Side-chain changes in a nanobody against the PhiH1 repressor-like protein

The target was the PhiH1 repressor-like protein from Halobacteria, or possibly one domain of it. The site facing the nanobody combined helices, strands and loops, with hydrophobic side chains lying between two acidic patches. Every structure and binding effect described here was computed, and none should be taken as a laboratory measurement.

Target sequence: MRLSGDFMVICDERILEYLSENETGTPKQMEDSGLVRFSRSYITQRAKVLLNHGMLRHLGNGVYTLSEEGQQYLDGELDAATLEPKEE

Starting nanobody: QVQLVESGGGLVQAGGSLRLSCAASGFTVSTYLNNWFRRAPGKEREFVAAIGKKRDRTFYTDSVQGRFTISRDHAKNTVSLQMNSLRPEDTAVYYCAAFQVGRPRGLDYWGQGTRVTVSA

Predicted starting complex, target first:
Amino acid sequence: MRLSGDFMVICDERILEYLSENETGTPKQMEDSGLVRFSRSYITQRAKVLLNHGMLRHLGNGVYTLSEEGQQYLDGELDAATLEPKEE
Amino acid sequence: QVQLVESGGGLVQAGGSLRLSCAASGFTVSTYLNNWFRRAPGKEREFVAAIGKKRDRTFYTDSVQGRFTISRDHAKNTVSLQMNSLRPEDTAVYYCAAFQVGRPRGLDYWGQGTRVTVSA
Repeated sequence: MRLSGDFMVICDERILEYLSENETGTPKQMEDSGLVRFSRSYITQRAKVLLNHGMLRHLGNGVYTLSEEGQQYLDGELDAATLEPKEE
Repeated sequence: QVQLVESGGGLVQAGGSLRLSCAASGFTVSTYLNNWFRRAPGKEREFVAAIGKKRDRTFYTDSVQGRFTISRDHAKNTVSLQMNSLRPEDTAVYYCAAFQVGRPRGLDYWGQGTRVTVSA
């Protein structure tokens, strides 16, 4: 069972699931896949939130991948409520 | 004993081509997300290209899309970057890197870089 944090919304789950399956992705690719059914701009906003909480890595140019913590969350082995946002 | 070593850098005229190679020892490249980064003089290191461990999915920064091709050779345990239609703004030290994505927990590995100079 996934233990979400208060900062998380449903789009975050879809982003994490997408990246677990596809390894890397941009908000455009996630939108175009039909698997993350939100606007590209909203996906971008949520990806930044996930990055700030250490659940993603940003490779540059809008390309994201999962962190260890992001995968642990998907596997039900991390309580995301314990994650602190990084400084700005 | 883990090591990534880049080669293939050099001086080339604009419009030319170079092929960079990244040889790995102590680990198998195909179990990592393999990347190329570059650092231009006076600038921060930037992402150039990646090739995924599943399905060999490739990704490129916009400025190199259509000109650069990342590839992986499992038999040689190498990652390559074919750079075509080179421009002076491609001048940089190019680094290869291997990242663990998700699990298991592991270290990121970086090469020491190879210099590419593109003259006008």

Residues are numbered sequentially along each chain, without an antibody numbering scheme. In the starting model, the binder's CDR2 lay against the target's acidic stretch around Glu21 and Glu23. Binder Phe47 and Phe99 covered target Leu59, and CDR3 arginines reached the second acidic patch at target Glu68, Asp75 and Glu77. Each mutant was made from the best design so far, called the incumbent, and compared with it.

The first mutant, Lys54Leu with Arg57Tyr in CDR2, was predicted to bind more weakly than the starting design. Binder Lys54 had hydrogen-bonded to the backbone of target Ser20 and rested against target Glu23, while binder Arg57 had hydrogen-bonded to target Asn22. The mutant could not be placed reliably, so its contacts were unknown. Removing two positive, hydrogen-bonding side chains beside an acidic surface was a plausible cost, and neither mutation was kept.

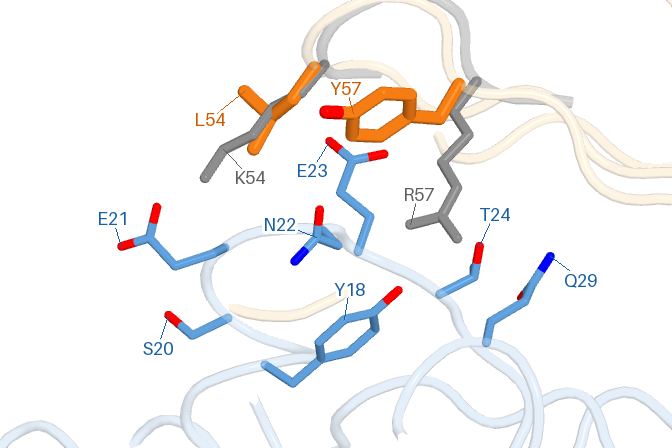
Lys54Leu and Arg57Tyr near target Ser20, Asn22 and Glu23, with old side chains in gray, new ones in orange and target residues in blue. Only one of the repeated predictions is pictured each time, with dashes for its possible hydrogen bonds; the description keeps to bonds found in a majority of the models.

With Leu33Phe in CDR1 and Phe99Tyr in CDR3, the binder's hold on the target was expected to loosen. Binder Leu33 had sat against target Thr24, and binder Phe99 against target Leu59. One mutation added bulk, and the other brought a hydroxyl to a hydrophobic contact. Either might have disturbed the fit, but no dependable structure emerged to distinguish them. The starting design remained the incumbent.

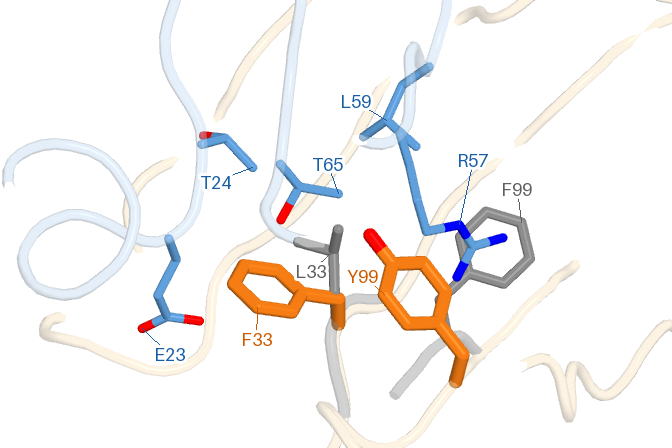
Leu33Phe and Phe99Tyr laid onto the earlier design's pose, near target Thr24 and Leu59.

For the binder carrying Lys53Arg in CDR2 and Arg103Asp in CDR3, the modelled association was less favorable than the incumbent's. Binder Lys53 had made a backbone hydrogen bond to target Glu23, and binder Arg103 had formed salt bridges with target Asp75 and Glu77. The mutant's binding geometry was uncertain. An aspartate facing those carboxylates could have been repelled, although that change was not tested alone. Both mutations were dropped.

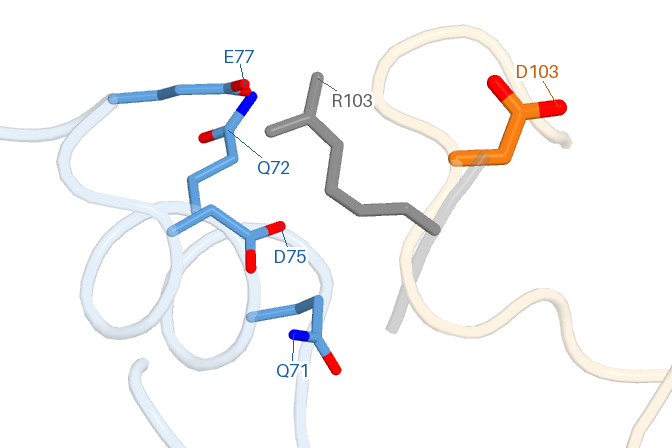
Arg103Asp beside target Gln71, Gln72, Asp75 and Glu77.

Phe59Leu, in CDR2, seemed to help binding in the prediction. The phenylalanine had touched target Thr26, Gln29 and Val63. Leucine kept the latter two and exchanged Thr26 for Thr24 and Gly25, suggesting that a smaller, branched side chain nestled better against this target loop. Farther away, binder Gly102 gained a backbone-to-backbone hydrogen bond with target Leu66. This mutant became the incumbent.

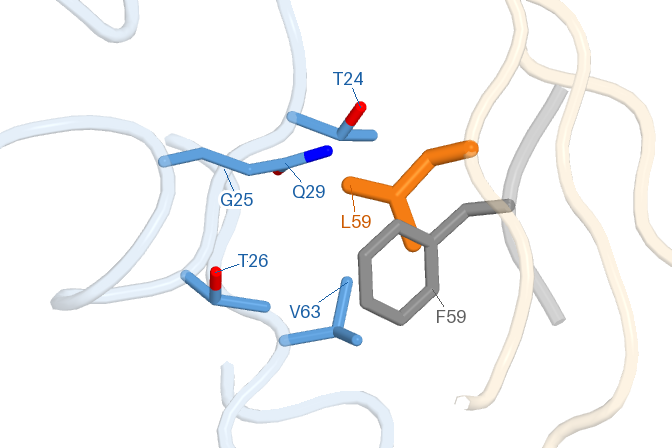
Phe59Leu among target Thr24, Gly25, Thr26, Gln29 and Val63.

The Gly102Leu mutant, altered in CDR3, was predicted to bind far more weakly than the incumbent. The glycine's backbone had hydrogen-bonded to the backbones of target Leu66 and Glu68, and with leucine there was no trustworthy model of the complex. Glycine lets main chains approach closely and adopts angles that other residues resist, so a side chain here probably disrupted the pairing. Glycine stayed.

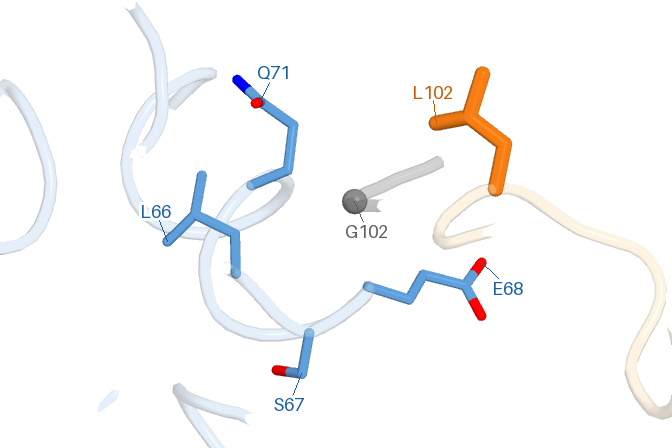
Gly102Leu laid onto the earlier design's pose, beside target Leu66, Ser67 and Glu68.

With Ala50Leu in CDR2 and Gly102Arg in CDR3, the computed hold on the target loosened greatly. Binder Ala50 had only grazed target Thr24, and neither new side chain could be located with confidence. Arginine might seem suited to the nearby acidic patch, but it replaced the same backbone-pairing glycine. That loss could have been enough to explain the result, leaving the effect of Ala50Leu unknown. The pair was discarded.

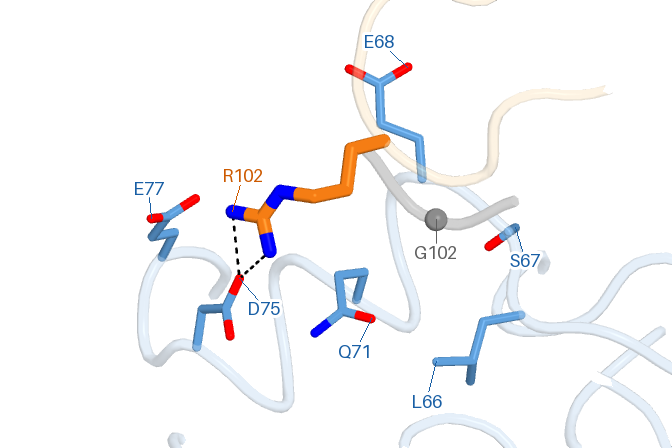
Gly102Arg near target Leu66, Glu68, Asp75 and Glu77.

For the binder carrying Arg103Ile and Arg105Tyr in CDR3, association was predicted to be disfavored relative to the incumbent. Binder Arg103 had bridged to target Asp75 and Glu77, and binder Arg105 to target Glu68 and Glu69. Their neutral replacements merely brushed Glu68. Binder Pro104 settled against that glutamate, but apparently did not make up for losing both arginines' interactions at once. The incumbent stood.

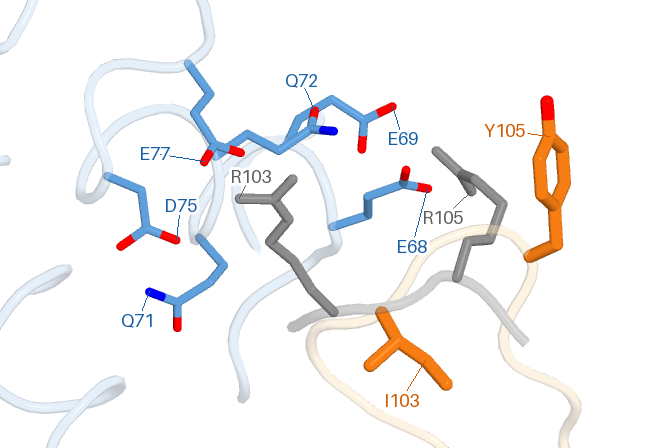
Arg103Ile and Arg105Tyr facing target Glu68, Glu69, Asp75 and Glu77.

Leu59Phe in CDR2 together with Arg103Leu in CDR3 seemed to hurt predicted binding severely. The mutant gave up the leucine that fitted against target Thr24 and Gly25, along with the arginine that paired with target Asp75 and Glu77, and it yielded no reliable pose. Phenylalanine had already ranked below leucine at binder position 59, so it probably contributed, but the share due to Arg103Leu was unclear. Neither was retained.

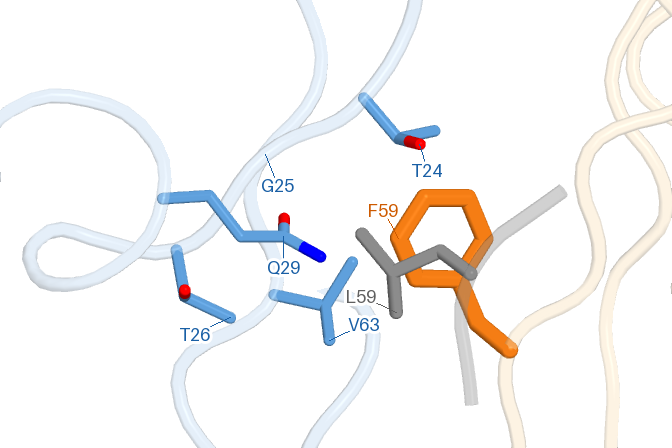
Leu59Phe beside target Thr24, Gly25, Gln29 and Val63.

The CDR2 mutant combining Lys53His and Lys54Arg was expected to bind more strongly than the incumbent. Both positions kept their backbone hydrogen bonds to target Glu23, and binder Arg54 preserved the bond to the backbone of target Ser20. Close contact with Glu23 passed from binder position 54 to 53.

CDR3 also shifted. Binder Arg103 left target Gln71, Gln72 and Asp75, binder Pro104 met target Glu68, and binder Arg105 moved against the similarly charged target Arg57. These mixed changes did not clearly explain the gain. Both mutations were carried forward.

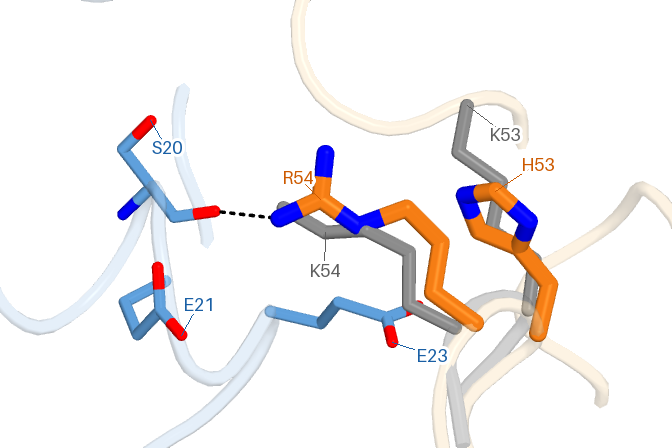
Lys53His and Lys54Arg next to target Ser20, Glu21 and Glu23.

With His53Lys in CDR2 and Arg103Ala in CDR3, the binder's hold was predicted to tighten. The restored lysine kept the backbone bond to target Glu23, and alanine skimmed target Glu68, which was all the arginine had been doing by then. Elsewhere, binder Phe37 met target Leu59, binder Val101 met target Leu66, and binder Arg54 formed a salt bridge with target Glu21, while binder Arg57 lost a hydrogen bond to target Gln29. Trimming a long, little-used side chain may have let the nanobody seat better. This became the incumbent.

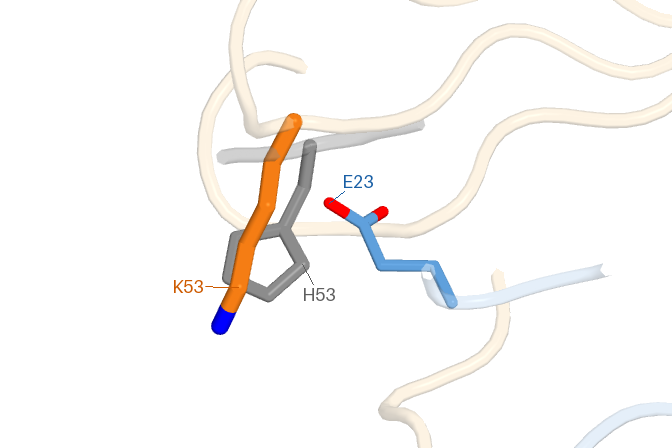
His53Lys beside target Glu23.

For the binder carrying Arg105Lys in CDR3, the modelled association was on par with the incumbent's. The arginine had leaned on target Arg57, bringing two positive charges close. Lysine kept the contact without that close approach of charges, but any relief was apparently too small to matter. Arginine was retained.

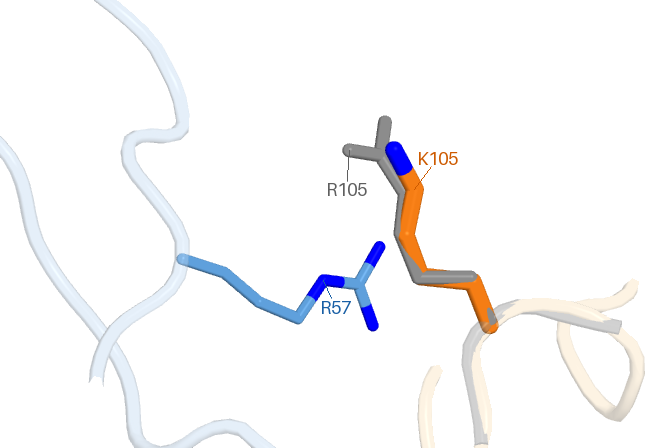
Arg105Lys beside target Arg57.

Ala103Arg, in CDR3, seemed to hurt binding in the prediction. Arginine regained salt bridges with target Asp75 and Glu77, and further bridges linked binder Arg55 to target Glu21 and binder Arg105 to target Glu68. However, binder Val101 came away from target Glu23 and Leu66, and binder Pro104 from target Glu68. The snug fit of CDR3 was perhaps worth more than the ion pairs, whose partners must give up favorable contact with water. This single change supported a real contribution from Ala103, which stayed.

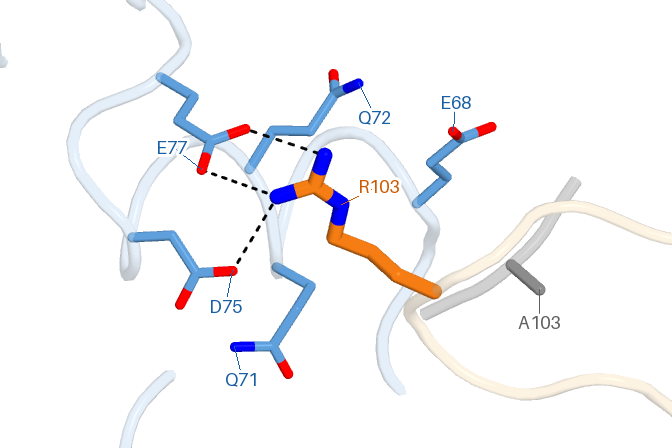
Ala103Arg near target Glu68, Gln71, Gln72, Asp75 and Glu77.

The mutant pairing Gly52Ala in CDR2 with Pro104His in CDR3 was predicted to bind more strongly than the incumbent. Glycine had hardly reached target Glu23, whereas alanine pressed against it. Histidine made less contact with target Glu68 than proline had. The added methyl group may have filled a small gap, though neither mutation was tested separately. Both entered the incumbent.

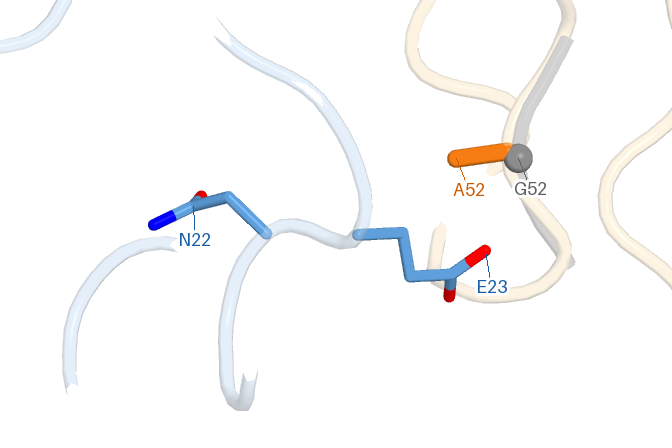
Gly52Ala next to target Asn22 and Glu23.

With Lys53Arg and Leu59Ala in CDR2, the hold on the target was expected to loosen. Binder Arg53 added a salt bridge to target Glu23, but binder Ala59 scarcely reached target Thr24, Gln29 and Val63, which leucine had covered. Binder Arg57 traded its hydrogen bond with the backbone of target Thr24 for one with target Asn22, and binder Val101 left target Leu66. The lost packing probably outweighed the new charge pair, and the mutant was set aside.

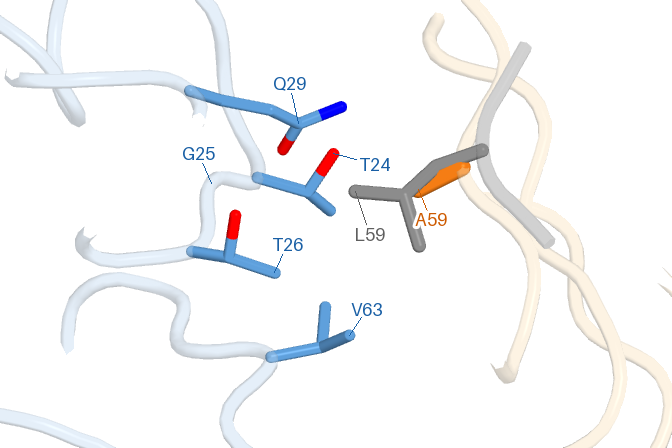
Leu59Ala among target Thr24, Gly25, Gln29 and Val63.

For the binder carrying Leu33Phe in CDR1 and Arg57Leu in CDR2, the computed association was strongly disfavored relative to the incumbent. Phenylalanine kept the contact with target Thr24 and also reached target Leu59. Binder Arg57, however, had lain against target Asn22 and hydrogen-bonded to target Tyr18 and the Thr24 backbone. A leucine side chain could make neither bond and only brushed Asn22. Binder Leu59 also lost touch with target Gly25. The missing hydrogen bonds were a likely cause, although a cost from Phe33 could not be excluded. Neither mutation was kept.

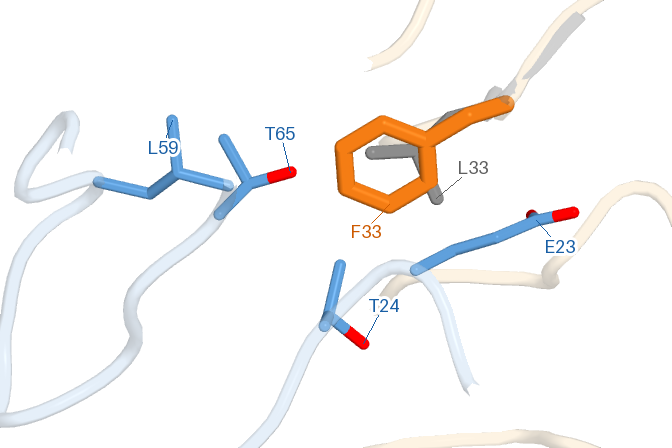
Leu33Phe near target Glu23, Thr24, Leu59 and Thr65.

Arg105Lys, tried again in the CDR3 that now carried His104, seemed neutral for predicted binding. As before, lysine rested on target Arg57 and avoided the close meeting of like charges, with no evident benefit. The incumbent was unchanged.

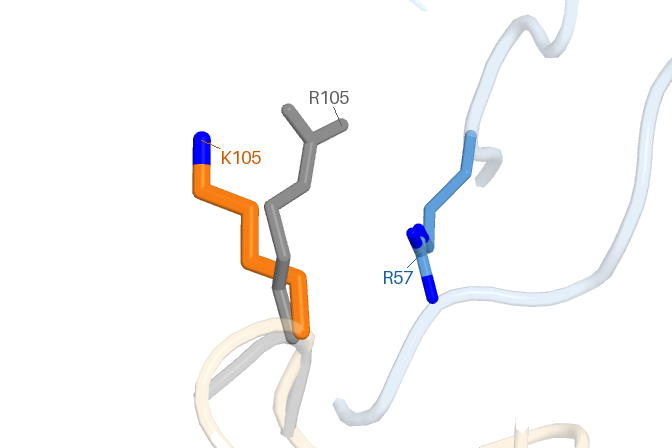
Arg105Lys against target Arg57.

The best design overall differed from the start by Gly52Ala, Lys54Arg, Phe59Leu, Arg103Ala and Pro104His. It was predicted to bind far better than the starting nanobody, and its interface was modelled with confidence.

Final nanobody: QVQLVESGGGLVQAGGSLRLSCAASGFTVSTYLNNWFRRAPGKEREFVAAIAKRRDRTLYTDSVQGRFTISRDHAKNTVSLQMNSLRPEDTAVYYCAAFQVGAHRGLDYWGQGTRVTVSA

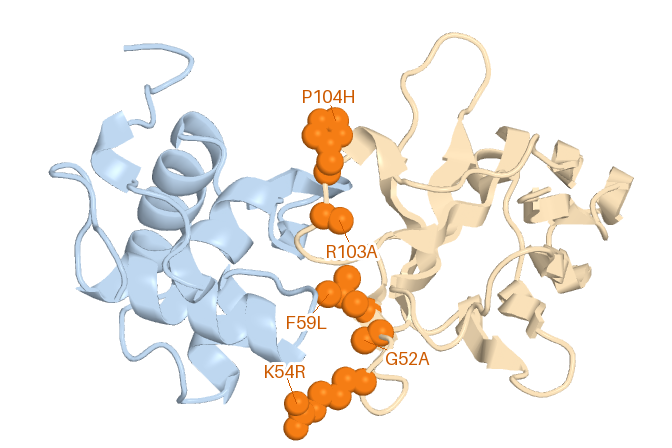
The final complex, with the target in pale blue, the binder in pale orange and the side chains that differ from the start as orange spheres.

Taken together, the predictions favored a CDR2 that met the target's Tyr18 to Thr24 stretch with positive side chains and hydrogen bonds. Binder Arg54 paired with target Glu21, binder Arg57 bonded to target Tyr18 and Thr24, and binder Ala52 and Lys53 lay against target Glu23. At binder position 59, medium-sized leucine was preferred to phenylalanine and probably to alanine. Binder Phe37, Phe47 and Phe99 supplied an aromatic cover for target Leu59, and binder Leu33 rested on target Thr24. Polar links from binder Thr61 to target Asn61 and from binder Asp108 to target Arg57 were present but never varied.

In CDR3, the predictions favored a close approach to target Leu66, with hydrophobic Val101, glycine at 102 for backbone pairing and a small alanine at 103. Position 105 accepted arginine or lysine. They argued against a bulky residue at 102 and, less certainly because the mutations came in pairs, against an aromatic ring at 33 or uncharged replacements at 54 and 57. They also disfavored extra salt bridges that came at the expense of close packing.